# A nanobody against a bacterial four-helix bundle

The target is a bacterial four-helix bundle protein. Its binding site joins the N-terminal stretch and first helix to the last helix, mixing nonpolar patches with charged side chains.

Target sequence: MKIKRFEDIIAWQKARELNINVFSIFAQHKNYGFRDQILRASLSIMNNIAEGFERQTNKEFIQFLYISKGSAAEVRSMLYLAKDFNYISENKFNELYDRVVEITKLISGFIKSL

Starting nanobody (VHH): QWQLVESGGGLVQAGGSLRLSCTASGFAVSDENMAWYRQTAGNEREWVAFITKGGLIYYAKSVKGRFTISRDNAKNTVYLQMNSLKPEDTAVYYCATKRNVYVVSSVDHWGQGTPVTVSS

The two are predicted to dock like this:
Amino acid sequence: MKIKRFEDIIAWQKARELNINVFSIFAQHKNYGFRDQILRASLSIMNNIAEGFERQTNKEFIQFLYISKGSAAEVRSMLYLAKDFNYISENKFNELYDRVVEITKLISGFIKSL
Amino acid sequence: QWQLVESGGGLVQAGGSLRLSCTASGFAVSDENMAWYRQTAGNEREWVAFITKGGLIYYAKSVKGRFTISRDNAKNTVYLQMNSLKPEDTAVYYCATKRNVYVVSSVDHWGQGTPVTVSS
């Protein structure tokens, strides 16, 4: 099996969609510390998939995929506080939560496929 | 030799429904990762839905909630139920086997395609 480019990886595509949503929600957020951390964690999901793809071995790639999965957990963790502090609605919390869980499952399945 | 034959395409009005079928020969659909793709003129094939050997299902954002992929092992057939069709769904639909469902380009075998036209 040959993966030609990281843009073909479904987890990357879903992480890109998550980032568009997270940035649209938090870019104007007044708590700059919280904003910067959740945006960084969200970007890290997407970027670690891409960076791992460019490494020499599947073993190295898998290491970056686990880092990406950890960043997804970080976003999911922060979403609870975003809801608790009313930075996002309950509906938006559920939407983002579901997106992050889907990405986590896709990364896990992708790791097992390598 | 492995073959995939799609059927059920045609012309339908916007808001309507179609059920596409993909009948496999040479292998059991239960043993493979199966997918539907579609292609509009001048564009690359885009993924629509996947079903893994283990029964996990994934949809493209553009069809989630409207399309349903399923598998009938007794008939060795994979289906795509397409509801609430839009003119944007107009394409040639392809059934495929996939080595790695987590990668869009990882297709082992393609069917011949079945055209779907959704009129406004």
């Amino acid at each position: 099996m040959k993966i030609k480019r990281f843009e073909d990886i479904i987890a990357w595509q879903k992480a890109r969609e998550l980032n568009i949503n997270v940035f649209s929600i938090f870019a104007q957020h007044k708590n700059y510390g919280f904003r910067d951390q959740i945006l960084r964690a969200s970007l890290s999901i997407m970027n670690n998939i891409a960076e791992g793809f460019e490494r020499q071995t599947n073993k190295e790639f898998i290491q970056f995929l686990y880092i990406s999965k950890g960043s997804a957990a970080e976003v999911r963790s922060m979403l609870y506080l975003a809801k608790d502090f009313n930075y996002i609605s309950e509906n938006k919390f559920n939407e983002l939560y579901d997106r992050v869980v889907e990405i986590t499952k896709l990364i896990s399945g992708f790791i097992k496929s390598l | 030799q492995w073959q995939l034959v799609e059927s059920g395409g045609g012309l339908v009005q916007a808001g309507g429904s179609l059920r596409l079928s993909c009948t496999a020969s040479g292998f059991a659909v239960s043993d493979e990762n199966m997918a539907w793709y579609r292609q509009t003129a001048g564009n690359e094939r885009e993924w629509v839905a996947f079903i893994t050997k283990g029964g996990l299902i994934y949809y493209a954002k553009s069809v989630k909630g409207r399309f349903t992929i399923s598998r009938d092992n007794a008939k060795n057939t994979v289906y795509l139920q397409m509801n609430s069709l839009k003119p944007e769904d107009t394409a040639v639909y392809y059934c495929a086997t996939k080595r790695n469902v987590y990668v869009v380009s990882s297709v082992d075998h393609w069917g011949q395609g079945t055209p779907v036209t959704v009129s406004s």

Every structure and binding outcome here is computed, not measured. Numbering runs sequentially along each chain rather than by an antibody scheme. All changes are in the binder, whose variable loops are called CDRs. Each variant is built on and compared with the working design, the best so far.

## CDR3 and its neighbours

What does Val104Ala do in CDR3, where valine touches target Asp8 and Ile10 and forms a backbone-to-backbone hydrogen bond with Asp8?

Prediction: Predicted affinity increases, and this becomes the working design. Alanine gives up Ile10 but keeps both interactions with Asp8. A smaller side chain may let the two backbones pair more comfortably.

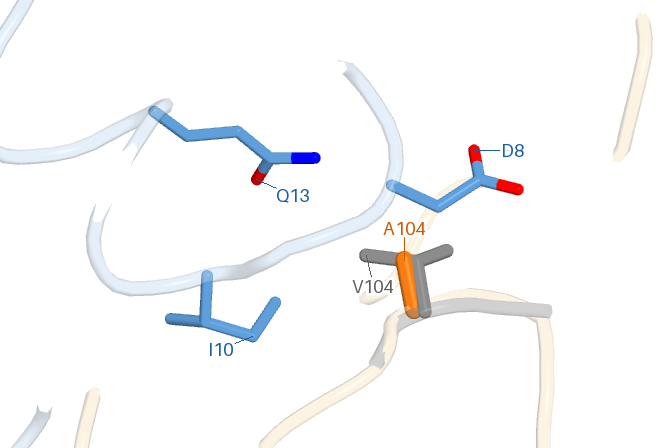
Val104Ala beside target Asp8, Ile10 and Gln13, with the old side chain gray, the new one orange and target residues blue. Dashes in these pictures mark polar contacts in a single prediction; some don't hold up in repeat predictions, and the text doesn't count them.

How does Tyr59Ile fare with Tyr102His? In CDR2, Tyr59 has a backbone hydrogen bond to target Lys14. In CDR3, Tyr102 pairs its backbone with target Ile10 and lies against Leu106, Gly109 and Phe110.

Prediction: Predicted affinity falls sharply, and no reliable binding geometry emerges. The smaller, more polar histidine may cover the nonpolar patch poorly, though either change could be responsible.

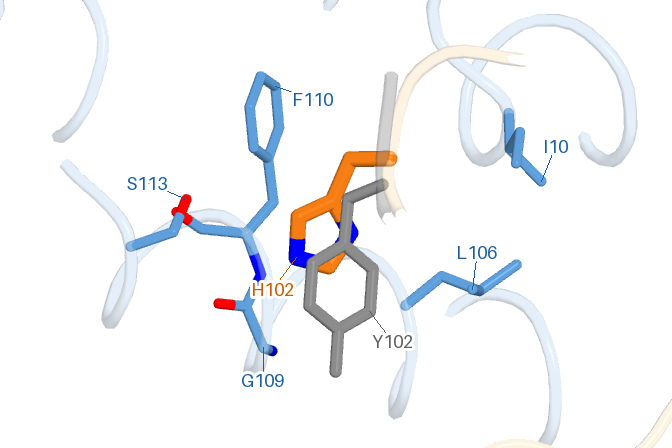
Tyr102His among target Ile10, Leu106, Gly109 and Phe110.

What if CDR3 takes Val103Lys and Ala104Arg? Val103 rests against target Ile3 and Asp8, while Ala104 holds the backbone bond to Asp8.

Prediction: The pair is predicted to destabilize the complex greatly, leaving the binder's placement uncertain. Two long, charged side chains probably fit badly here, despite the nearby acid.

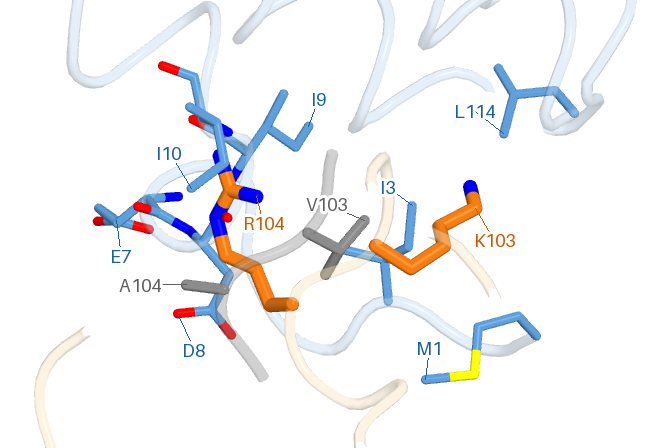
Val103Lys and Ala104Arg, laid onto the earlier design's pose, near target Ile3, Asp8 and Ile10.

What follows from Ser105Thr, at a CDR3 serine that hydrogen-bonds to target Asp8?

Prediction: Predicted affinity rises, and Thr105 joins Ala104 in the working design. Threonine keeps the hydrogen bond and also presses against Asp8. Its extra methyl group likely adds contact without sacrificing the hydroxyl.

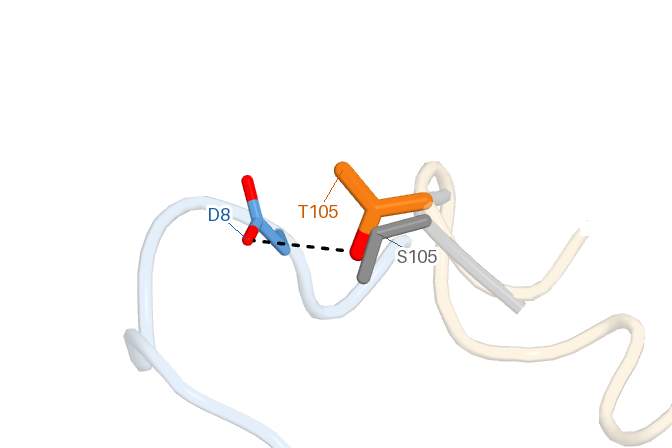
Ser105Thr next to target Asp8.

How does Ala104Asn affect the position whose backbone pairs with target Asp8?

Prediction: There is a large decrease in predicted affinity, and the binder cannot be placed with confidence. Asparagine's extra bulk may interfere with the close approach of the backbones.

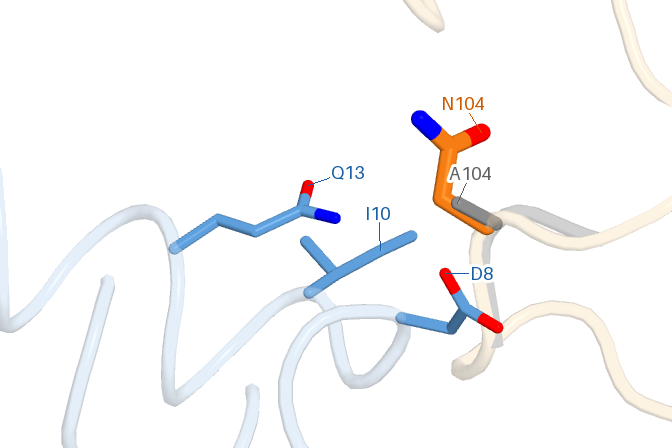
Ala104Asn with target Asp8, Ile10 and Gln13.

## CDR2 and CDR3 along the helices

What happens with Tyr58His and Tyr59Arg in CDR2? Tyr58 leans on target Glu102 and Leu106, and Tyr59 makes the backbone bond to Lys14.

Prediction: Predicted affinity falls steeply. His58 touches target Lys105 and Leu106, while Arg59 loses the bond and only grazes Glu102. Binder Trp47 and Phe50 both leave target Ile10, and Trp47 loses its hydrogen bond to Gln13. Together, the changes seem to shift this whole side of the nanobody.

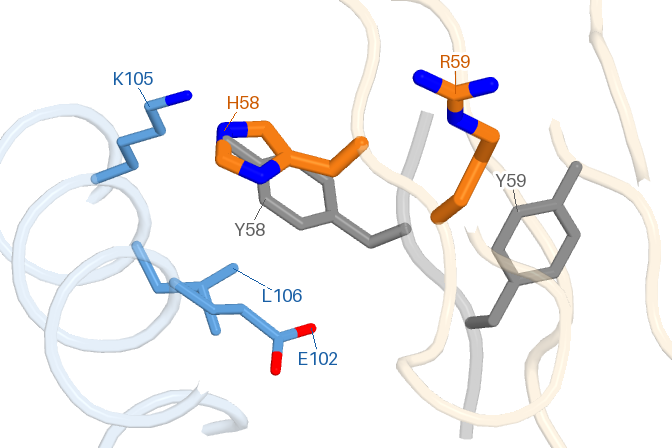
Tyr58His and Tyr59Arg near target Glu102, Lys105 and Leu106.

What about Tyr59Asn with Asn100Thr? Tyr59 bonds to target Lys14, and Asn100 in CDR3 hydrogen-bonds to target Ser113.

Prediction: These changes are predicted to destabilize the complex strongly. Asn59 retains the backbone bond, but Thr100 touches target Met1 instead of bonding to Ser113, which binder Tyr102 now contacts. The missing hydrogen bond is a plausible cause, although losing the ring at 59 may also matter.

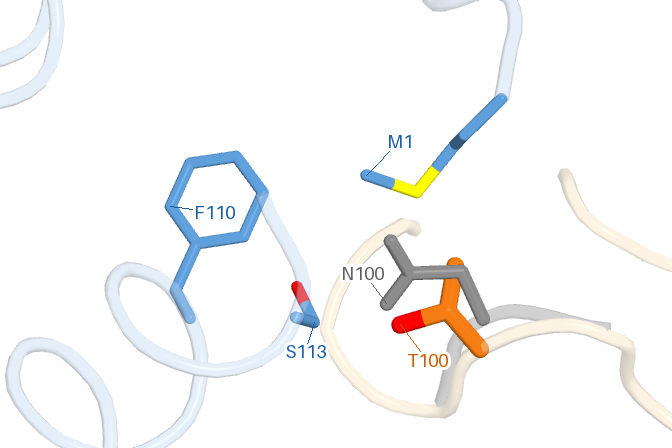
Asn100Thr beside target Met1, Phe110 and Ser113.

What does Ala104Met do, placing a flexible, nonpolar side chain where alanine bonds to the backbone of target Asp8?

Prediction: Predicted affinity decreases greatly. Methionine keeps that bond and reaches target Ile10, but binder Trp47, Tyr58 and Tyr59 lose their respective links to target Gln13, Glu102 and Lys14. Making room for it apparently disturbs the rest of the interface.

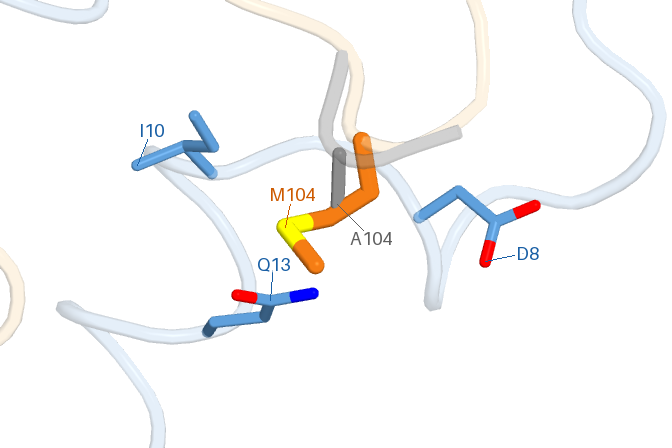
Ala104Met near target Asp8, Ile10 and Gln13.

How do Tyr102His and Ala104Arg combine? The existing residues pair with the backbone of target Ile10 and Asp8, respectively, and the tyrosine covers Leu106, Gly109 and Phe110.

Prediction: Predicted affinity falls far below that of the working design, with no dependable model of the complex. Reduced nonpolar coverage and crowding are both plausible, but neither change is tested alone.

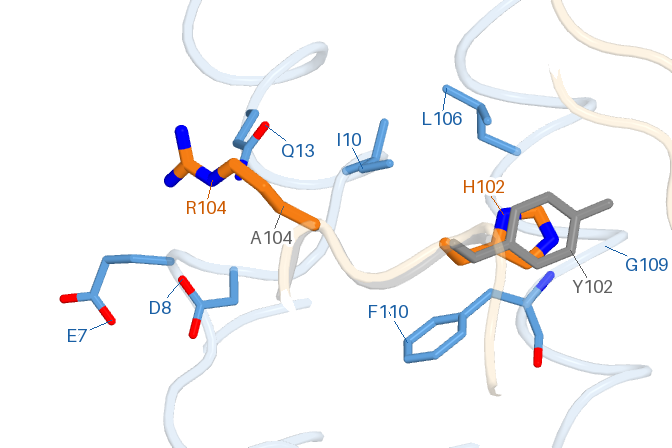
Tyr102His and Ala104Arg with target Asp8, Ile10, Leu106 and Phe110.

What comes of Ala104Asp plus Ser106Thr in CDR3? Ala104 has its backbone bond to target Asp8, and Ser106 just brushes target Met1.

Prediction: The combination is predicted to destabilize the complex severely. Asp104 keeps the bond, lies against Asp8 and adds a hydrogen bond to target Gln13, while Thr106 has no lasting contact. Binder Trp47 loses its own bond to Gln13, and Phe50 and Tyr58 part from target Ile10 and Glu102, respectively. Added bulk, or one acid beside another, may outweigh the new bond.

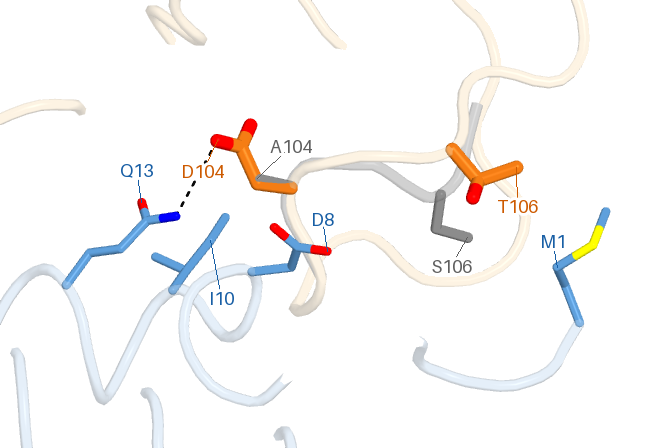
Ala104Asp and Ser106Thr near target Met1, Asp8, Ile10 and Gln13.

## The edge by the target's N-terminus

What is the effect of Asn100Leu, at the residue that hydrogen-bonds to target Ser113?

Prediction: A steep fall in predicted affinity follows. Leucine only skims target Met1, Lys2 and Ile3, and binder Trp47 loses its bond to target Gln13. Leucine resembles asparagine in size but has no polar group, suggesting that the Ser113 bond matters.

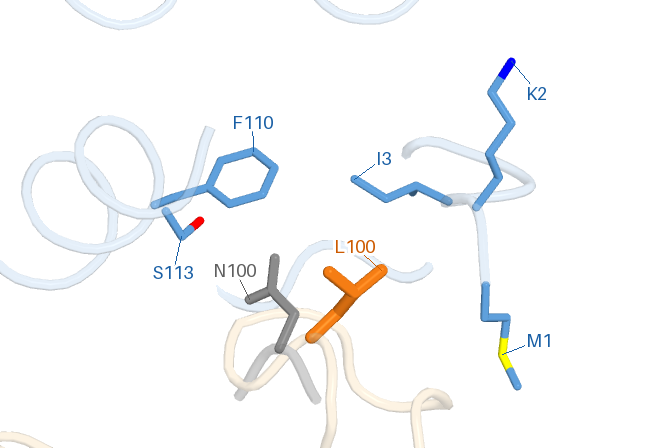
Asn100Leu among target Met1, Lys2, Ile3 and Ser113.

And Ser106Arg, where serine makes only glancing contact with target Met1?

Prediction: Predicted affinity decreases sharply, and the bound arrangement is too uncertain for contacts to explain why. Arginine's length or its charge near the target's lysine-bearing N-terminus could be the obstacle.

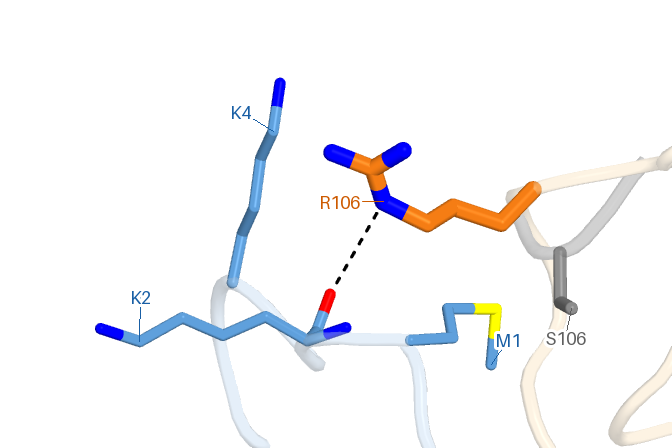
Ser106Arg near target Met1, Lys2 and Lys4.

## The nonpolar patches and their rim

What does Phe50Asp do in CDR2, where the ring rests on target Ile10?

Prediction: Predicted affinity decreases. Asp50 finds no steady partner, binder Trp47 loses target Ile10 and Gln13, and binder Tyr58 loses target Glu102. A short, charged side chain is probably a poor replacement for a ring against isoleucine.

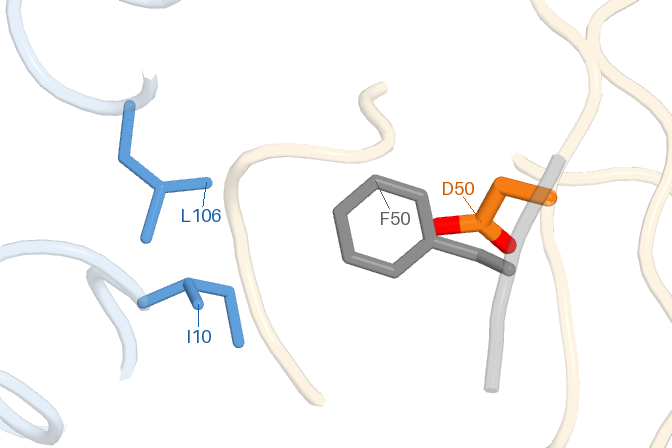
Phe50Asp with target Ile10 and Leu106.

How does Val103Tyr fare, given that valine sits against target Ile3 and Asp8?

Prediction: Tyrosine is predicted to destabilize the complex greatly. It touches target Lys4, Asp8, Ile9, Phe53 and Phe110 but leaves Ile3. Binder Tyr102 gains target Ser113, while binder Trp47 loses its Gln13 bond. The ring may displace the loop, so wider contact need not mean a better fit.

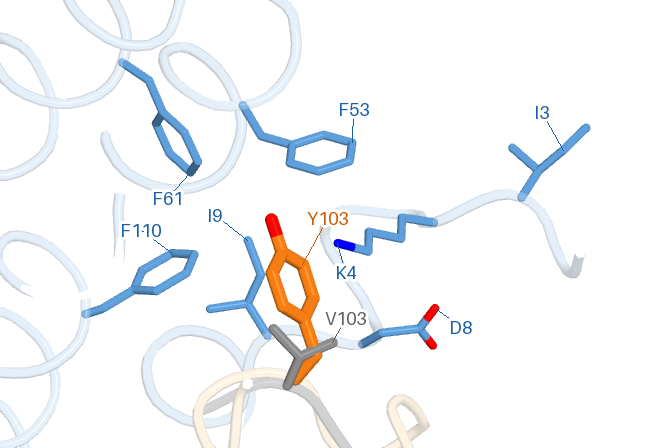
Val103Tyr among target Ile3, Lys4, Asp8, Ile9, Phe53 and Phe110.

What if Tyr58Glu accompanies Arg99Lys? Tyr58 contacts target Glu102 and Leu106, while Arg99 in CDR3 scarcely reaches target Met1.

Prediction: Predicted affinity falls. Glu58 keeps both neighbours but brings a negative charge close to Glu102, and Lys99 has no consistent contact. Binder Trp47 loses its Gln13 bond, although binder Lys61 is no longer near the like charge of the target's own Arg99. Repulsion between the glutamates may contribute to the loss.

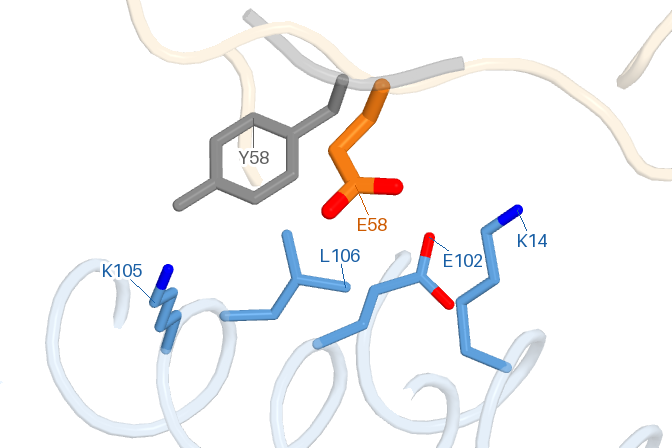
Tyr58Glu beside target Lys14, Glu102, Lys105 and Leu106.

What results from Leu56Asp with Arg99Leu? Leu56 in CDR2 has no steady contact with the target, and binder Arg99 only grazes Met1.

Prediction: Predicted affinity rises greatly, and both changes enter the working design. Neither new residue holds a target contact, though binder Val103 now reaches target Phe110. Direct contacts do not explain the gain, which might reflect altered loop shape or reduced positive charge.

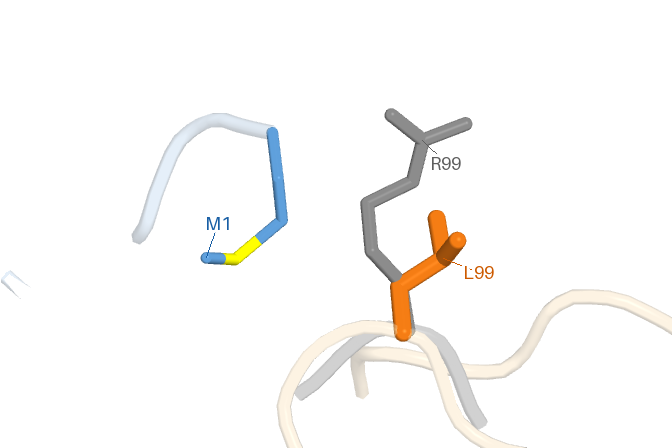
Arg99Leu near target Met1.

## The middle of CDR3 and its CDR2 flank

How does Tyr59Trp behave alongside Tyr102Asn? Tyr59 bonds to target Lys14, while Tyr102 pairs with target Ile10 and covers Leu106, Gly109 and Phe110.

Prediction: The result is a large fall in predicted affinity, without a trustworthy bound structure. Asparagine probably cannot replace the ring's broad surface, though the bulkier tryptophan may share the blame.

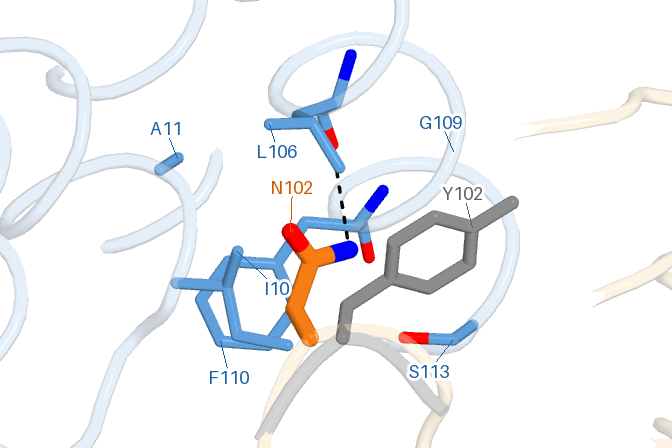
Tyr102Asn among target Ile10, Leu106, Gly109 and Phe110.

What about Val103Trp, with valine now touching target Ile3, Asp8 and Phe110?

Prediction: Predicted affinity decreases steeply. Tryptophan reaches the same residues as tyrosine at this position and likewise loses Ile3. Binder Glu44 gains a salt bridge to target Lys2, and binder Tyr102 meets target Ser113. Despite these additions, a large ring again seems to fit poorly.

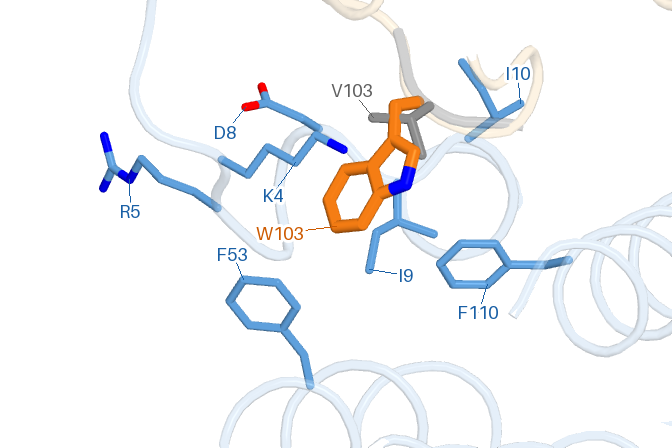
Val103Trp with target Lys4, Asp8, Ile9, Phe53 and Phe110.

What happens when Asp56Leu and Ala104Val restore two starting residues? Asp56 has no regular target partner, while Ala104 touches target Asp8 and bonds to its backbone.

Prediction: The pair is predicted to destabilize the complex strongly, so the working design stands. Leu56 makes no lasting contact, and Val104 keeps the backbone bond but leans on target Ile10 instead of Asp8. This fits a preference for small size at 104, while leaving the role of position 56 unresolved.

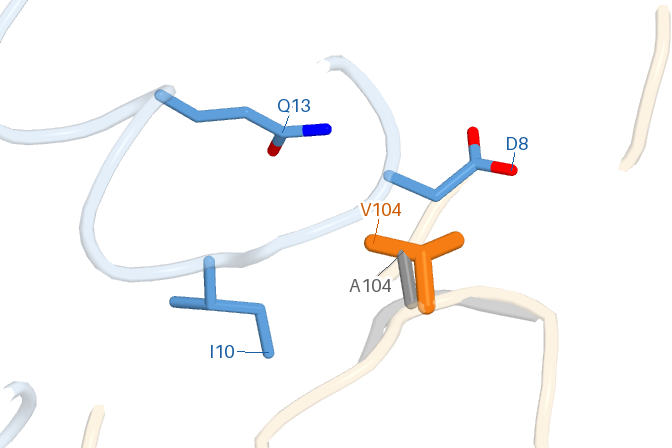
Ala104Val beside target Asp8, Ile10 and Gln13.

## The whole interface

The best design overall carries Leu56Asp, Arg99Leu, Val104Ala and Ser105Thr. Its predicted affinity is far above that of the start, and its interface is modelled with confidence.

Final sequence: QWQLVESGGGLVQAGGSLRLSCTASGFAVSDENMAWYRQTAGNEREWVAFITKGGDIYYAKSVKGRFTISRDNAKNTVYLQMNSLKPEDTAVYYCATKLNVYVATSVDHWGQGTPVTVSS

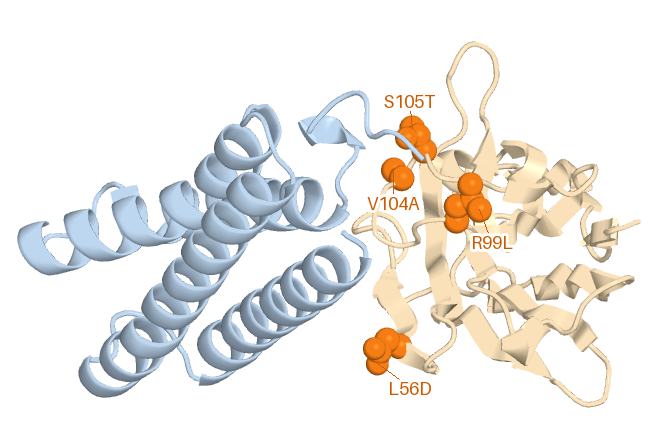
The final complex, with the target pale blue, the binder pale orange and side chains that differ from the start as orange spheres.

The predictions favor a CDR3 that pairs its backbone with target Asp8 and Ile10. Along that loop, they prefer Asn100 for bonding to target Ser113, a compact nonpolar Val103, a small Ala104, and Thr105, which touches Asp8 in the final model without its earlier hydrogen bond. Tyr102 covers the target's last helix and appears worth keeping, although it is only ever replaced alongside another change.

Outside CDR3, the favored design keeps aromatic Trp47 and Phe50 on target Ile10, Tyr58 on target Glu102 and Leu106, and hydrogen bonds from Trp47 and Tyr59 to target Gln13 and Lys14. Framework Lys61 touches target Glu17, and Lys64 forms a salt bridge with target Glu102. Binder Asp56 and Leu99 are favored as a pair.

On the binder, the predictions argue against anything larger than alanine at 104, large rings at 103, leucine at 100, arginine at 106, and an acid at 50 or, less certainly, at 58. Above all, they disfavor new contacts that come at the expense of the existing fit.